# Substitutions in a nanobody against a molybdopterin oxidoreductase

The target is a molybdopterin oxidoreductase from Eubacteriales, possibly just one domain of it.

Target sequence: MKELICIVCPKGCHLKVDEENGCAVTGNGCPRGAEYGKNELLHPTRVLTSTVKVAGGLHRRLPVKTSAPIPKGMLFEAVRLLDEVRLEAPVKAGQVVVPNVLGTGADIVATRSMEKAR

The starting binder is a nanobody (VHH): QVQLQESGGGLVQAGGSLRLSCAASERTSSLSIMGWFRQGPGKEREFAAAIILSLDFPYYADSVKGRFTISRDNDKNTVYLQMNSLKPDDTAVYYCAARRNLGGGYWTRPEGMDYWGQGTQVTVSS

Predicted structure:
Amino acid sequence: MKELICIVCPKGCHLKVDEENGCAVTGNGCPRGAEYGKNELLHPTRVLTSTVKVAGGLHRRLPVKTSAPIPKGMLFEAVRLLDEVRLEAPVKAGQVVVPNVLGTGADIVATRSMEKAR
Amino acid sequence: QVQLQESGGGLVQAGGSLRLSCAASERTSSLSIMGWFRQGPGKEREFAAAIILSLDFPYYADSVKGRFTISRDNDKNTVYLQMNSLKPDDTAVYYCAARRNLGGGYWTRPEGMDYWGQGTQVTVSS
Repeated sequence: MKELICIVCPKGCHLKVDEENGCAVTGNGCPRGAEYGKNELLHPTRVLTSTVKVAGGLHRRLPVKTSAPIPKGMLFEAVRLLDEVRLEAPVKAGQVVVPNVLGTGADIVATRSMEKAR
Repeated sequence: QVQLQESGGGLVQAGGSLRLSCAASERTSSLSIMGWFRQGPGKEREFAAAIILSLDFPYYADSVKGRFTISRDNDKNTVYLQMNSLKPDDTAVYYCAARRNLGGGYWTRPEGMDYWGQGTQVTVSS
């Protein structure tokens, strides 16, 4: 039995999803909550956090994240793509680093700013 | 400075195919992204397709997905756009574009590209 918070409406229902019984959902206040709970177990997603190289900055690498969760199965390939990224300082927090990463609809964005070193 | 040269444009009947080529003046190992934008009559230049060169990973606009395929040759100096099932709405000047760095901008927008070719006309007749 897995527990999660439904985010499809302001109620924030505490869902219980029975992965041993076809991902049956209880605790939902509406039919959309049942679908949400089932989908979360069948199609797991994660926010990726990592770093990328920066030229001309105070540090050599900058922290980044996905702007939204991406499919868990794509995390490894996304990290490999980030090894090819080279930013140039300055960088602003929230700046898009890679748009629509791997076709997911999510962007890779900077989580911190970085000033030029000189 | 990288120079880009398009070829392969022309006139084709609806339902037909064309293959565009874009040759870069230096080896594409100095570039991260190459791709294609298009500008139809009276319209703004819009993204069509791009490829992340180090990964051979393609991106497509929704309007061309499933019909267009972007690829590159073994020497990595040339990218291709295979355009199948062409429609009159695909009529446009097609521009090759390239970007050096894989980050720091929206390369699906014209402002995110560093280098541009002169364009090649594609006309799809009904």

The target's site includes a helical stretch with Glu77, Arg80, Leu81 and Glu84, the neighboring Val85 to Leu87, and a largely hydrophobic loop from Val96 to Gly103. Numbering is sequential along each chain rather than an antibody scheme. All structures here are computed, so every effect on binding is a prediction, not a measurement.

## G104L

In the binder's CDR3, Gly104 forms a backbone-to-backbone hydrogen bond with target Val97. Is there room for leucine?

Result: The candidate ranks worse than the starting design. It has no reliable pose, perhaps because a side chain crowds the paired backbones.

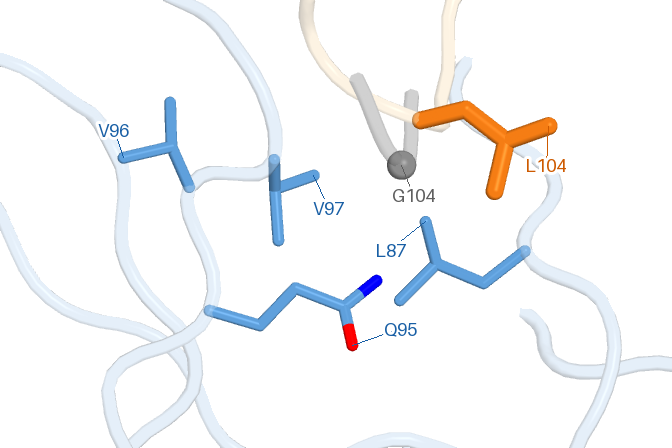
G104L near target Val96 and Val97, with the old side chain gray, the new one orange and target residues blue. Only one of the repeated predictions is pictured each time, with dashes for its possible hydrogen bonds; the text goes by what most predictions agree on, which may be fewer bonds.

## L55R

Leu55, in CDR2, rests against target Leu81. What happens with a long, positively charged arginine?

Result: L55R ranks better and becomes the current lead. Arg55 forms salt bridges with target Glu77 and Glu84, packs against Arg80 and hydrogen-bonds to its backbone. Binder Ile52 now covers Leu81. Pairing with the glutamates probably outweighs the repulsion from Arg80.

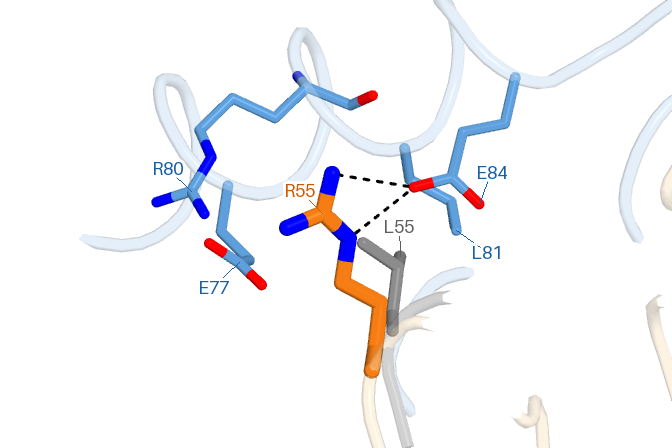
L55R with target Glu77, Arg80, Leu81 and Glu84.

## L102Y

The binder's Leu102, in CDR3, nestles against target Leu81, Glu84 and Val85. Can tyrosine do the same?

Result: This one ranks far worse, with no dependable placement on the target. The rigid ring may be too bulky for the space.

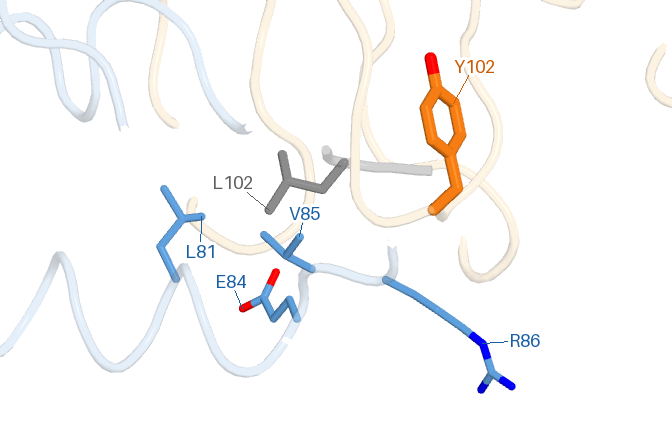
L102Y laid onto the earlier design's pose, beside target Leu81, Glu84 and Val85.

## Y59L

Tyr59, in CDR2, lies against target Asn100 and hydrogen-bonds to the target backbone at Asn100 and Leu102. How does leucine compare?

Result: Leucine ranks worse, and its pose is uncertain. It lacks both ring and hydroxyl, so either loss could be responsible.

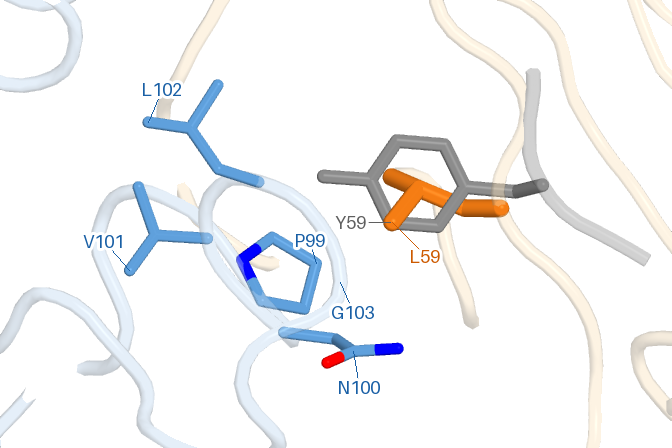
Y59L beside the target loop from Pro99 to Gly103.

## F57Y

In the current lead, Phe57 of CDR2 sits against target Leu102 and Gly103. What does adding a hydroxyl do?

Result: The candidate ranks worse and has no clear binding pose. Tyrosine's polar tip may be poorly accommodated at this nonpolar contact.

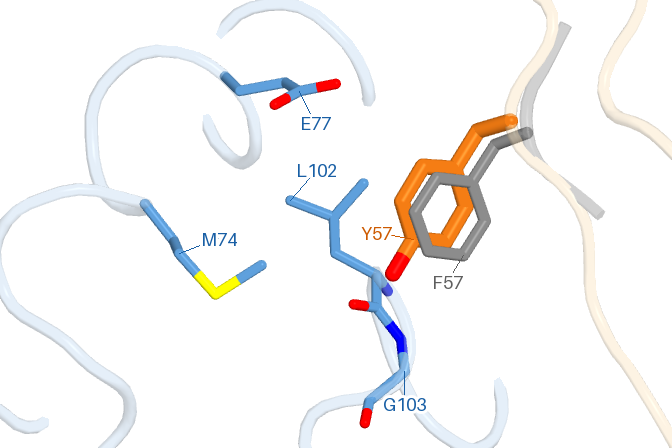
F57Y with target Met74, Glu77, Leu102 and Gly103.

## F57L

Could leucine, hydrophobic but not aromatic, replace Phe57 against target Leu102 and Gly103?

Result: F57L ranks worse, without a trustworthy pose. A flat ring plausibly covers this patch more fully than a branched chain.

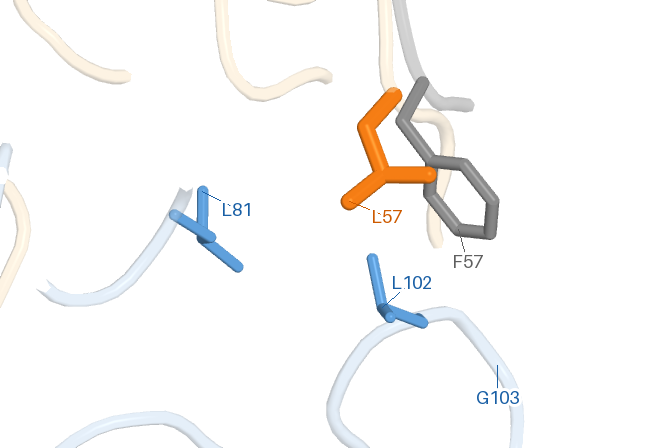
F57L with target Leu81, Leu102 and Gly103.

## Y59F

Phenylalanine keeps the ring that binder Tyr59 lays on target Asn100, but drops the hydroxyl. Is the ring enough?

Result: Phenylalanine ranks worse, leaving the pose unresolved. As only the hydroxyl is missing, its hydrogen bonding to the target backbone likely matters.

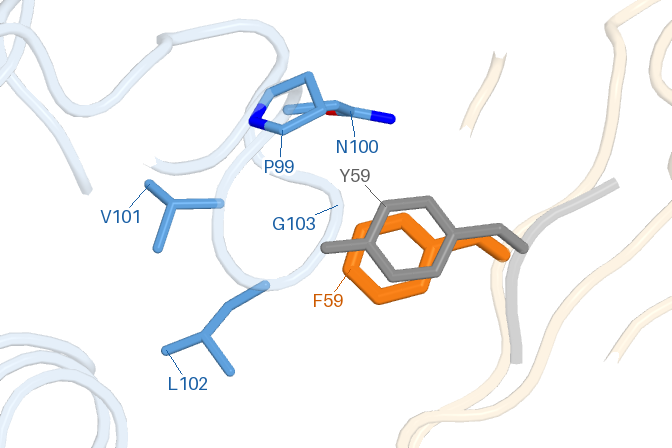
Y59F alongside target Pro99 through Gly103.

## S54V

Ser54, in CDR2, hydrogen-bonds to target Glu84. How does a small hydrophobic residue fare there?

Result: With valine, the design ranks worse and lacks a convincing pose. Its side chain cannot donate a hydrogen bond, which probably costs Glu84 a partner.

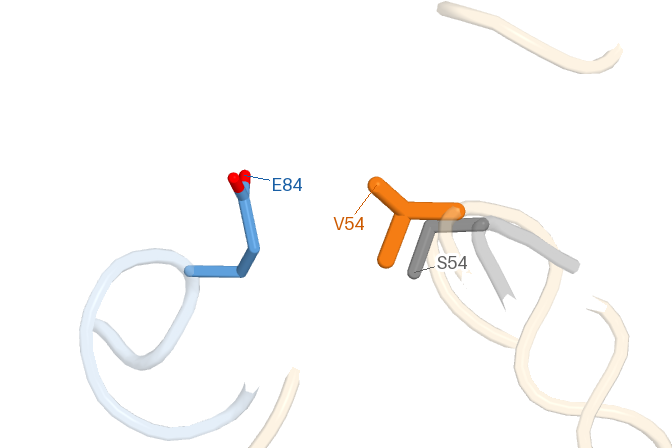
S54V next to target Glu84.

## F57G

Glycine removes the side chain that binder Phe57 sets against target Leu102 and Gly103. What follows?

Result: The candidate ranks far worse, and no reliable arrangement emerges. Lost packing, perhaps with a floppier CDR2, would explain a steeper drop than with leucine or tyrosine.

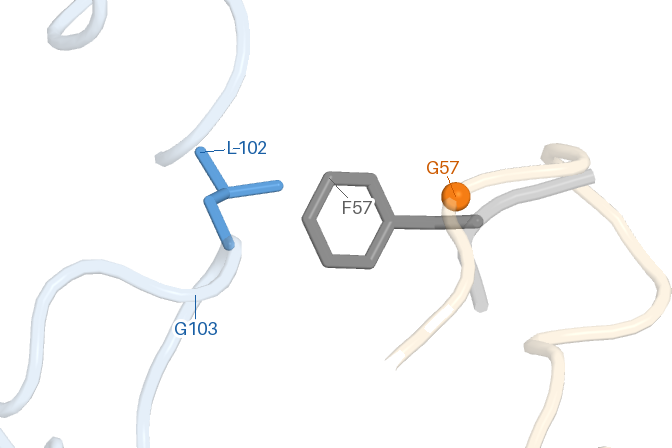
F57G with target Leu102 and Gly103.

## R55Q

Binder Arg55 bridges target Glu77 and Glu84 and contacts Arg80. Can neutral, polar glutamine fill that role?

Result: Glutamine ranks worse, with its pose in doubt. Like the original leucine, it is shorter and uncharged, suggesting that arginine's reach and charge are what count.

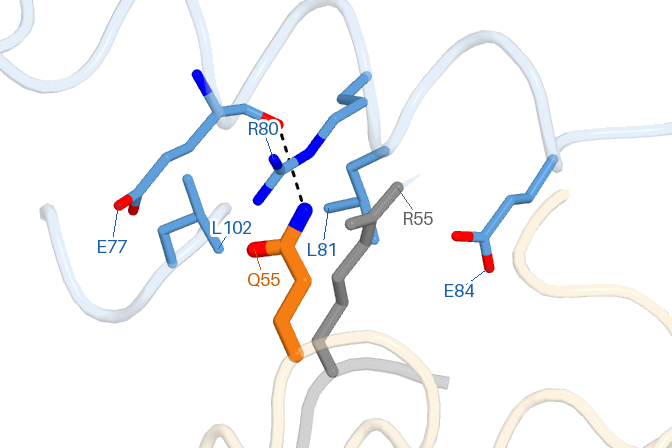
R55Q among target Glu77, Arg80, Leu81 and Glu84.

## T108F

Thr108, in CDR3, makes no consistent contact with the target. What does a large aromatic side chain change?

Result: The design ranks better, and Phe108 joins Arg55 in the current lead. The ring reaches target Pro99 and Asn100. Aromatic rings pack well against proline, so this added contact is a likely source of the gain.

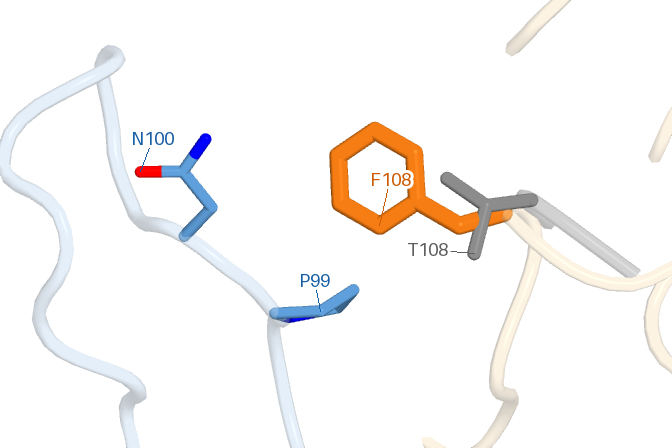
T108F with target Pro99 and Asn100.

## L102V

Binder Leu102 now touches target Leu81 and Val85. Will the shorter valine serve?

Result: L102V ranks far worse and cannot be placed with confidence. Valine may fall short where tyrosine is too bulky, pointing to a close fit for leucine.

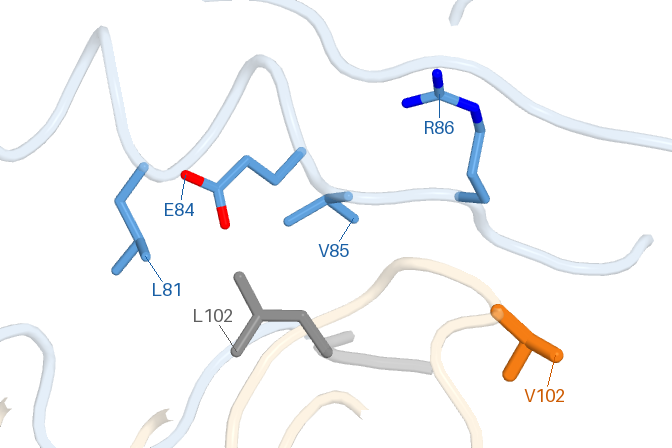
L102V laid onto the earlier design's pose, near target Leu81 and Val85.

## G105Y

Gly105, in CDR3, only grazes target Val97 and Pro99. What would tyrosine make of this position?

Result: Tyrosine ranks far worse, with no well-defined pose. The ring may clash with the target loop, or CDR3 may need a bend that glycine makes easily.

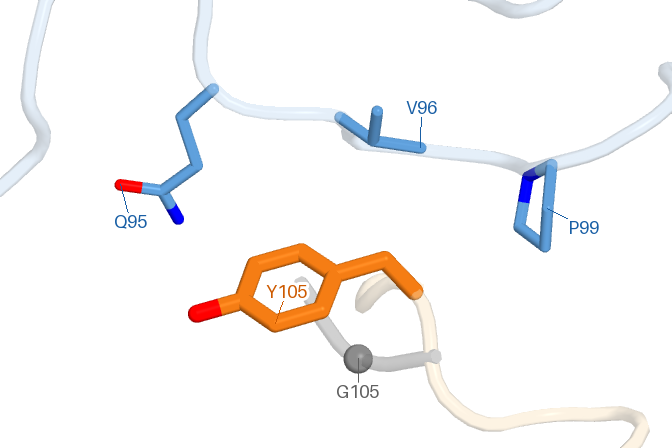
G105Y with target Gln95, Val96 and Pro99.

## S54M

Can flexible methionine stand in for binder Ser54 and its hydrogen bond to target Glu84?

Result: The substitution ranks worse. Met54 merely brushes Glu84. Binder Leu102 gains contact with Glu84 and Trp107 with target Val98, while Phe108 leaves target Asn100. As with valine, the missing hydrogen bond is the probable cost.

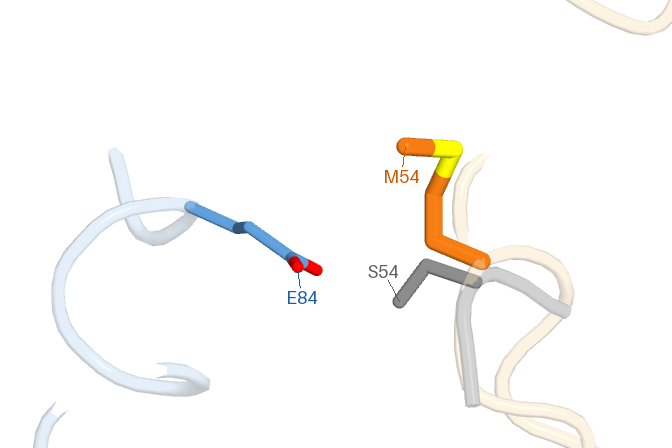
S54M beside target Glu84.

## R109E

Arg109, in CDR3, has no lasting contact with the target. What does reversing its charge do?

Result: This candidate ranks far better and becomes the current lead, keeping Arg55 and Phe108. Glu109 makes no persistent target contact either. Binder Leu102 picks up target Glu84 and Trp107 picks up Val98, while Tyr106 loses Val96 and Phe108 loses Asn100.

Much the same shifts accompany S54M, so the contacts do not explain the gain. A change in CDR3 shape or overall charge is possible.

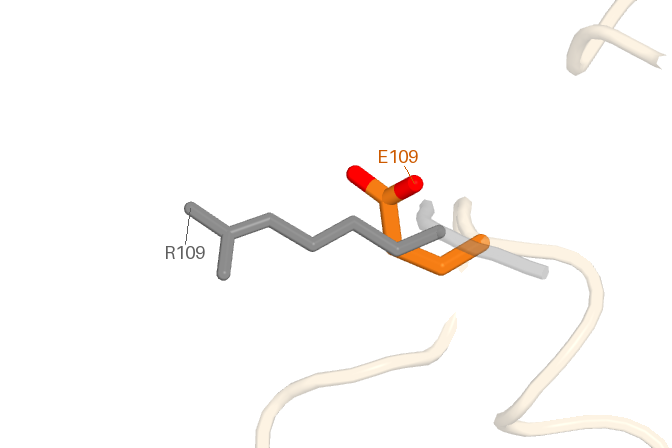
R109E, with no target residue close enough to be drawn.

## G104R

Binder Gly104 still pairs its backbone with target Val97. How does arginine behave here?

Result: It ranks far worse. Arg104 holds no stable contact with the target, and the backbone hydrogen bond is gone. Together with G104L, this suggests that the close approach leaves little room for a side chain.

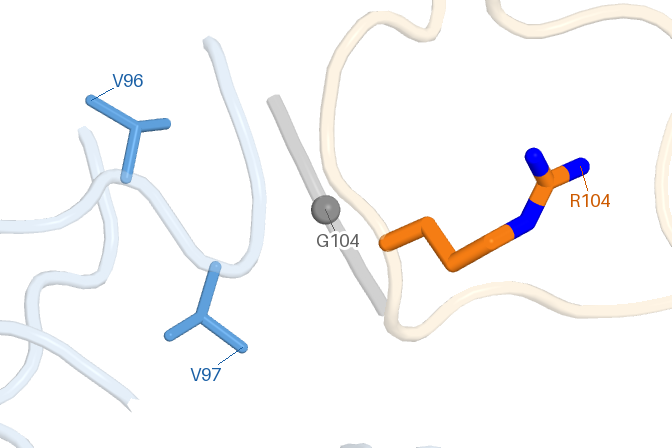
G104R near target Val96 and Val97.

## S54D

Aspartate is small and polar, but negatively charged. Can it replace binder Ser54, the hydrogen-bond partner of target Glu84?

Result: S54D ranks far worse. Asp54 puts its charge close to that of Glu84, and binder Arg55 takes over from Ile52 against target Leu81. Repulsion on top of a lost hydrogen bond likely explains why it falls further than valine or methionine.

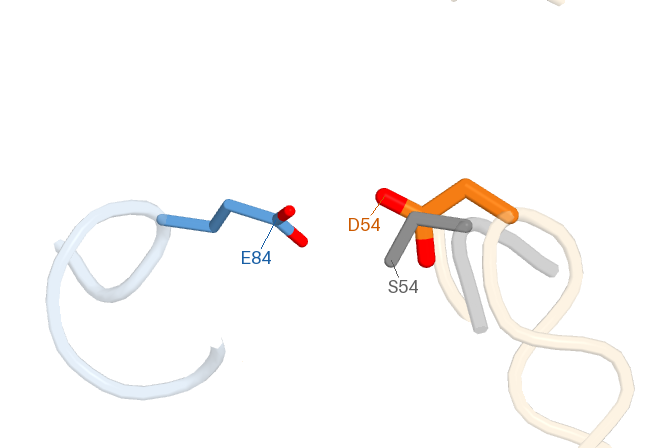
S54D next to target Glu84.

## The final design

The best design overall carries L55R, T108F and R109E. It ranks far better than the start, and its interface is predicted with confidence.

Final sequence: QVQLQESGGGLVQAGGSLRLSCAASERTSSLSIMGWFRQGPGKEREFAAAIILSRDFPYYADSVKGRFTISRDNDKNTVYLQMNSLKPDDTAVYYCAARRNLGGGYWFEPEGMDYWGQGTQVTVSS

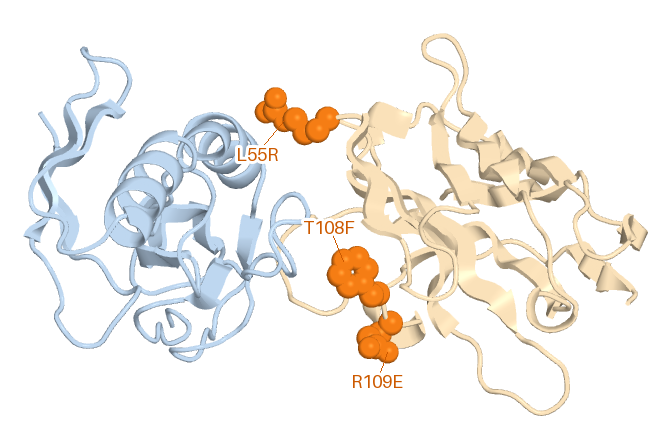
The final complex, with the target pale blue, the binder pale orange and side chains that differ from the start as orange spheres.

## What this target wants from a binder

At the target's helix, the predictions favor arginine at binder position 55 to pair with Glu77 and Glu84, and serine at 54 to hydrogen-bond with Glu84. Binder Ile52 covers Leu81, though no substitution tests it. Binder position 102 favors leucine, which ends up against target Glu84 and Val85.

Along the target's loop, they favor phenylalanine at binder position 57 against Leu102 and Gly103, and tyrosine at 59 for its hydrogen bonds to the backbone. Glycines at 104 and 105 let CDR3 pair backbones with target Val97 and Val96. Binder Trp107, also untested, covers Val98 and Pro99, and phenylalanine at 108 adds packing on Pro99. Glutamate is favored over arginine at 109, for reasons that remain unclear.

The predictions argue against negative or nonpolar side chains at binder position 54, bulk in place of either glycine, and resizing Leu102. They also disfavor losing the charge at 55, altering the ring at 57 or removing the hydroxyl at 59.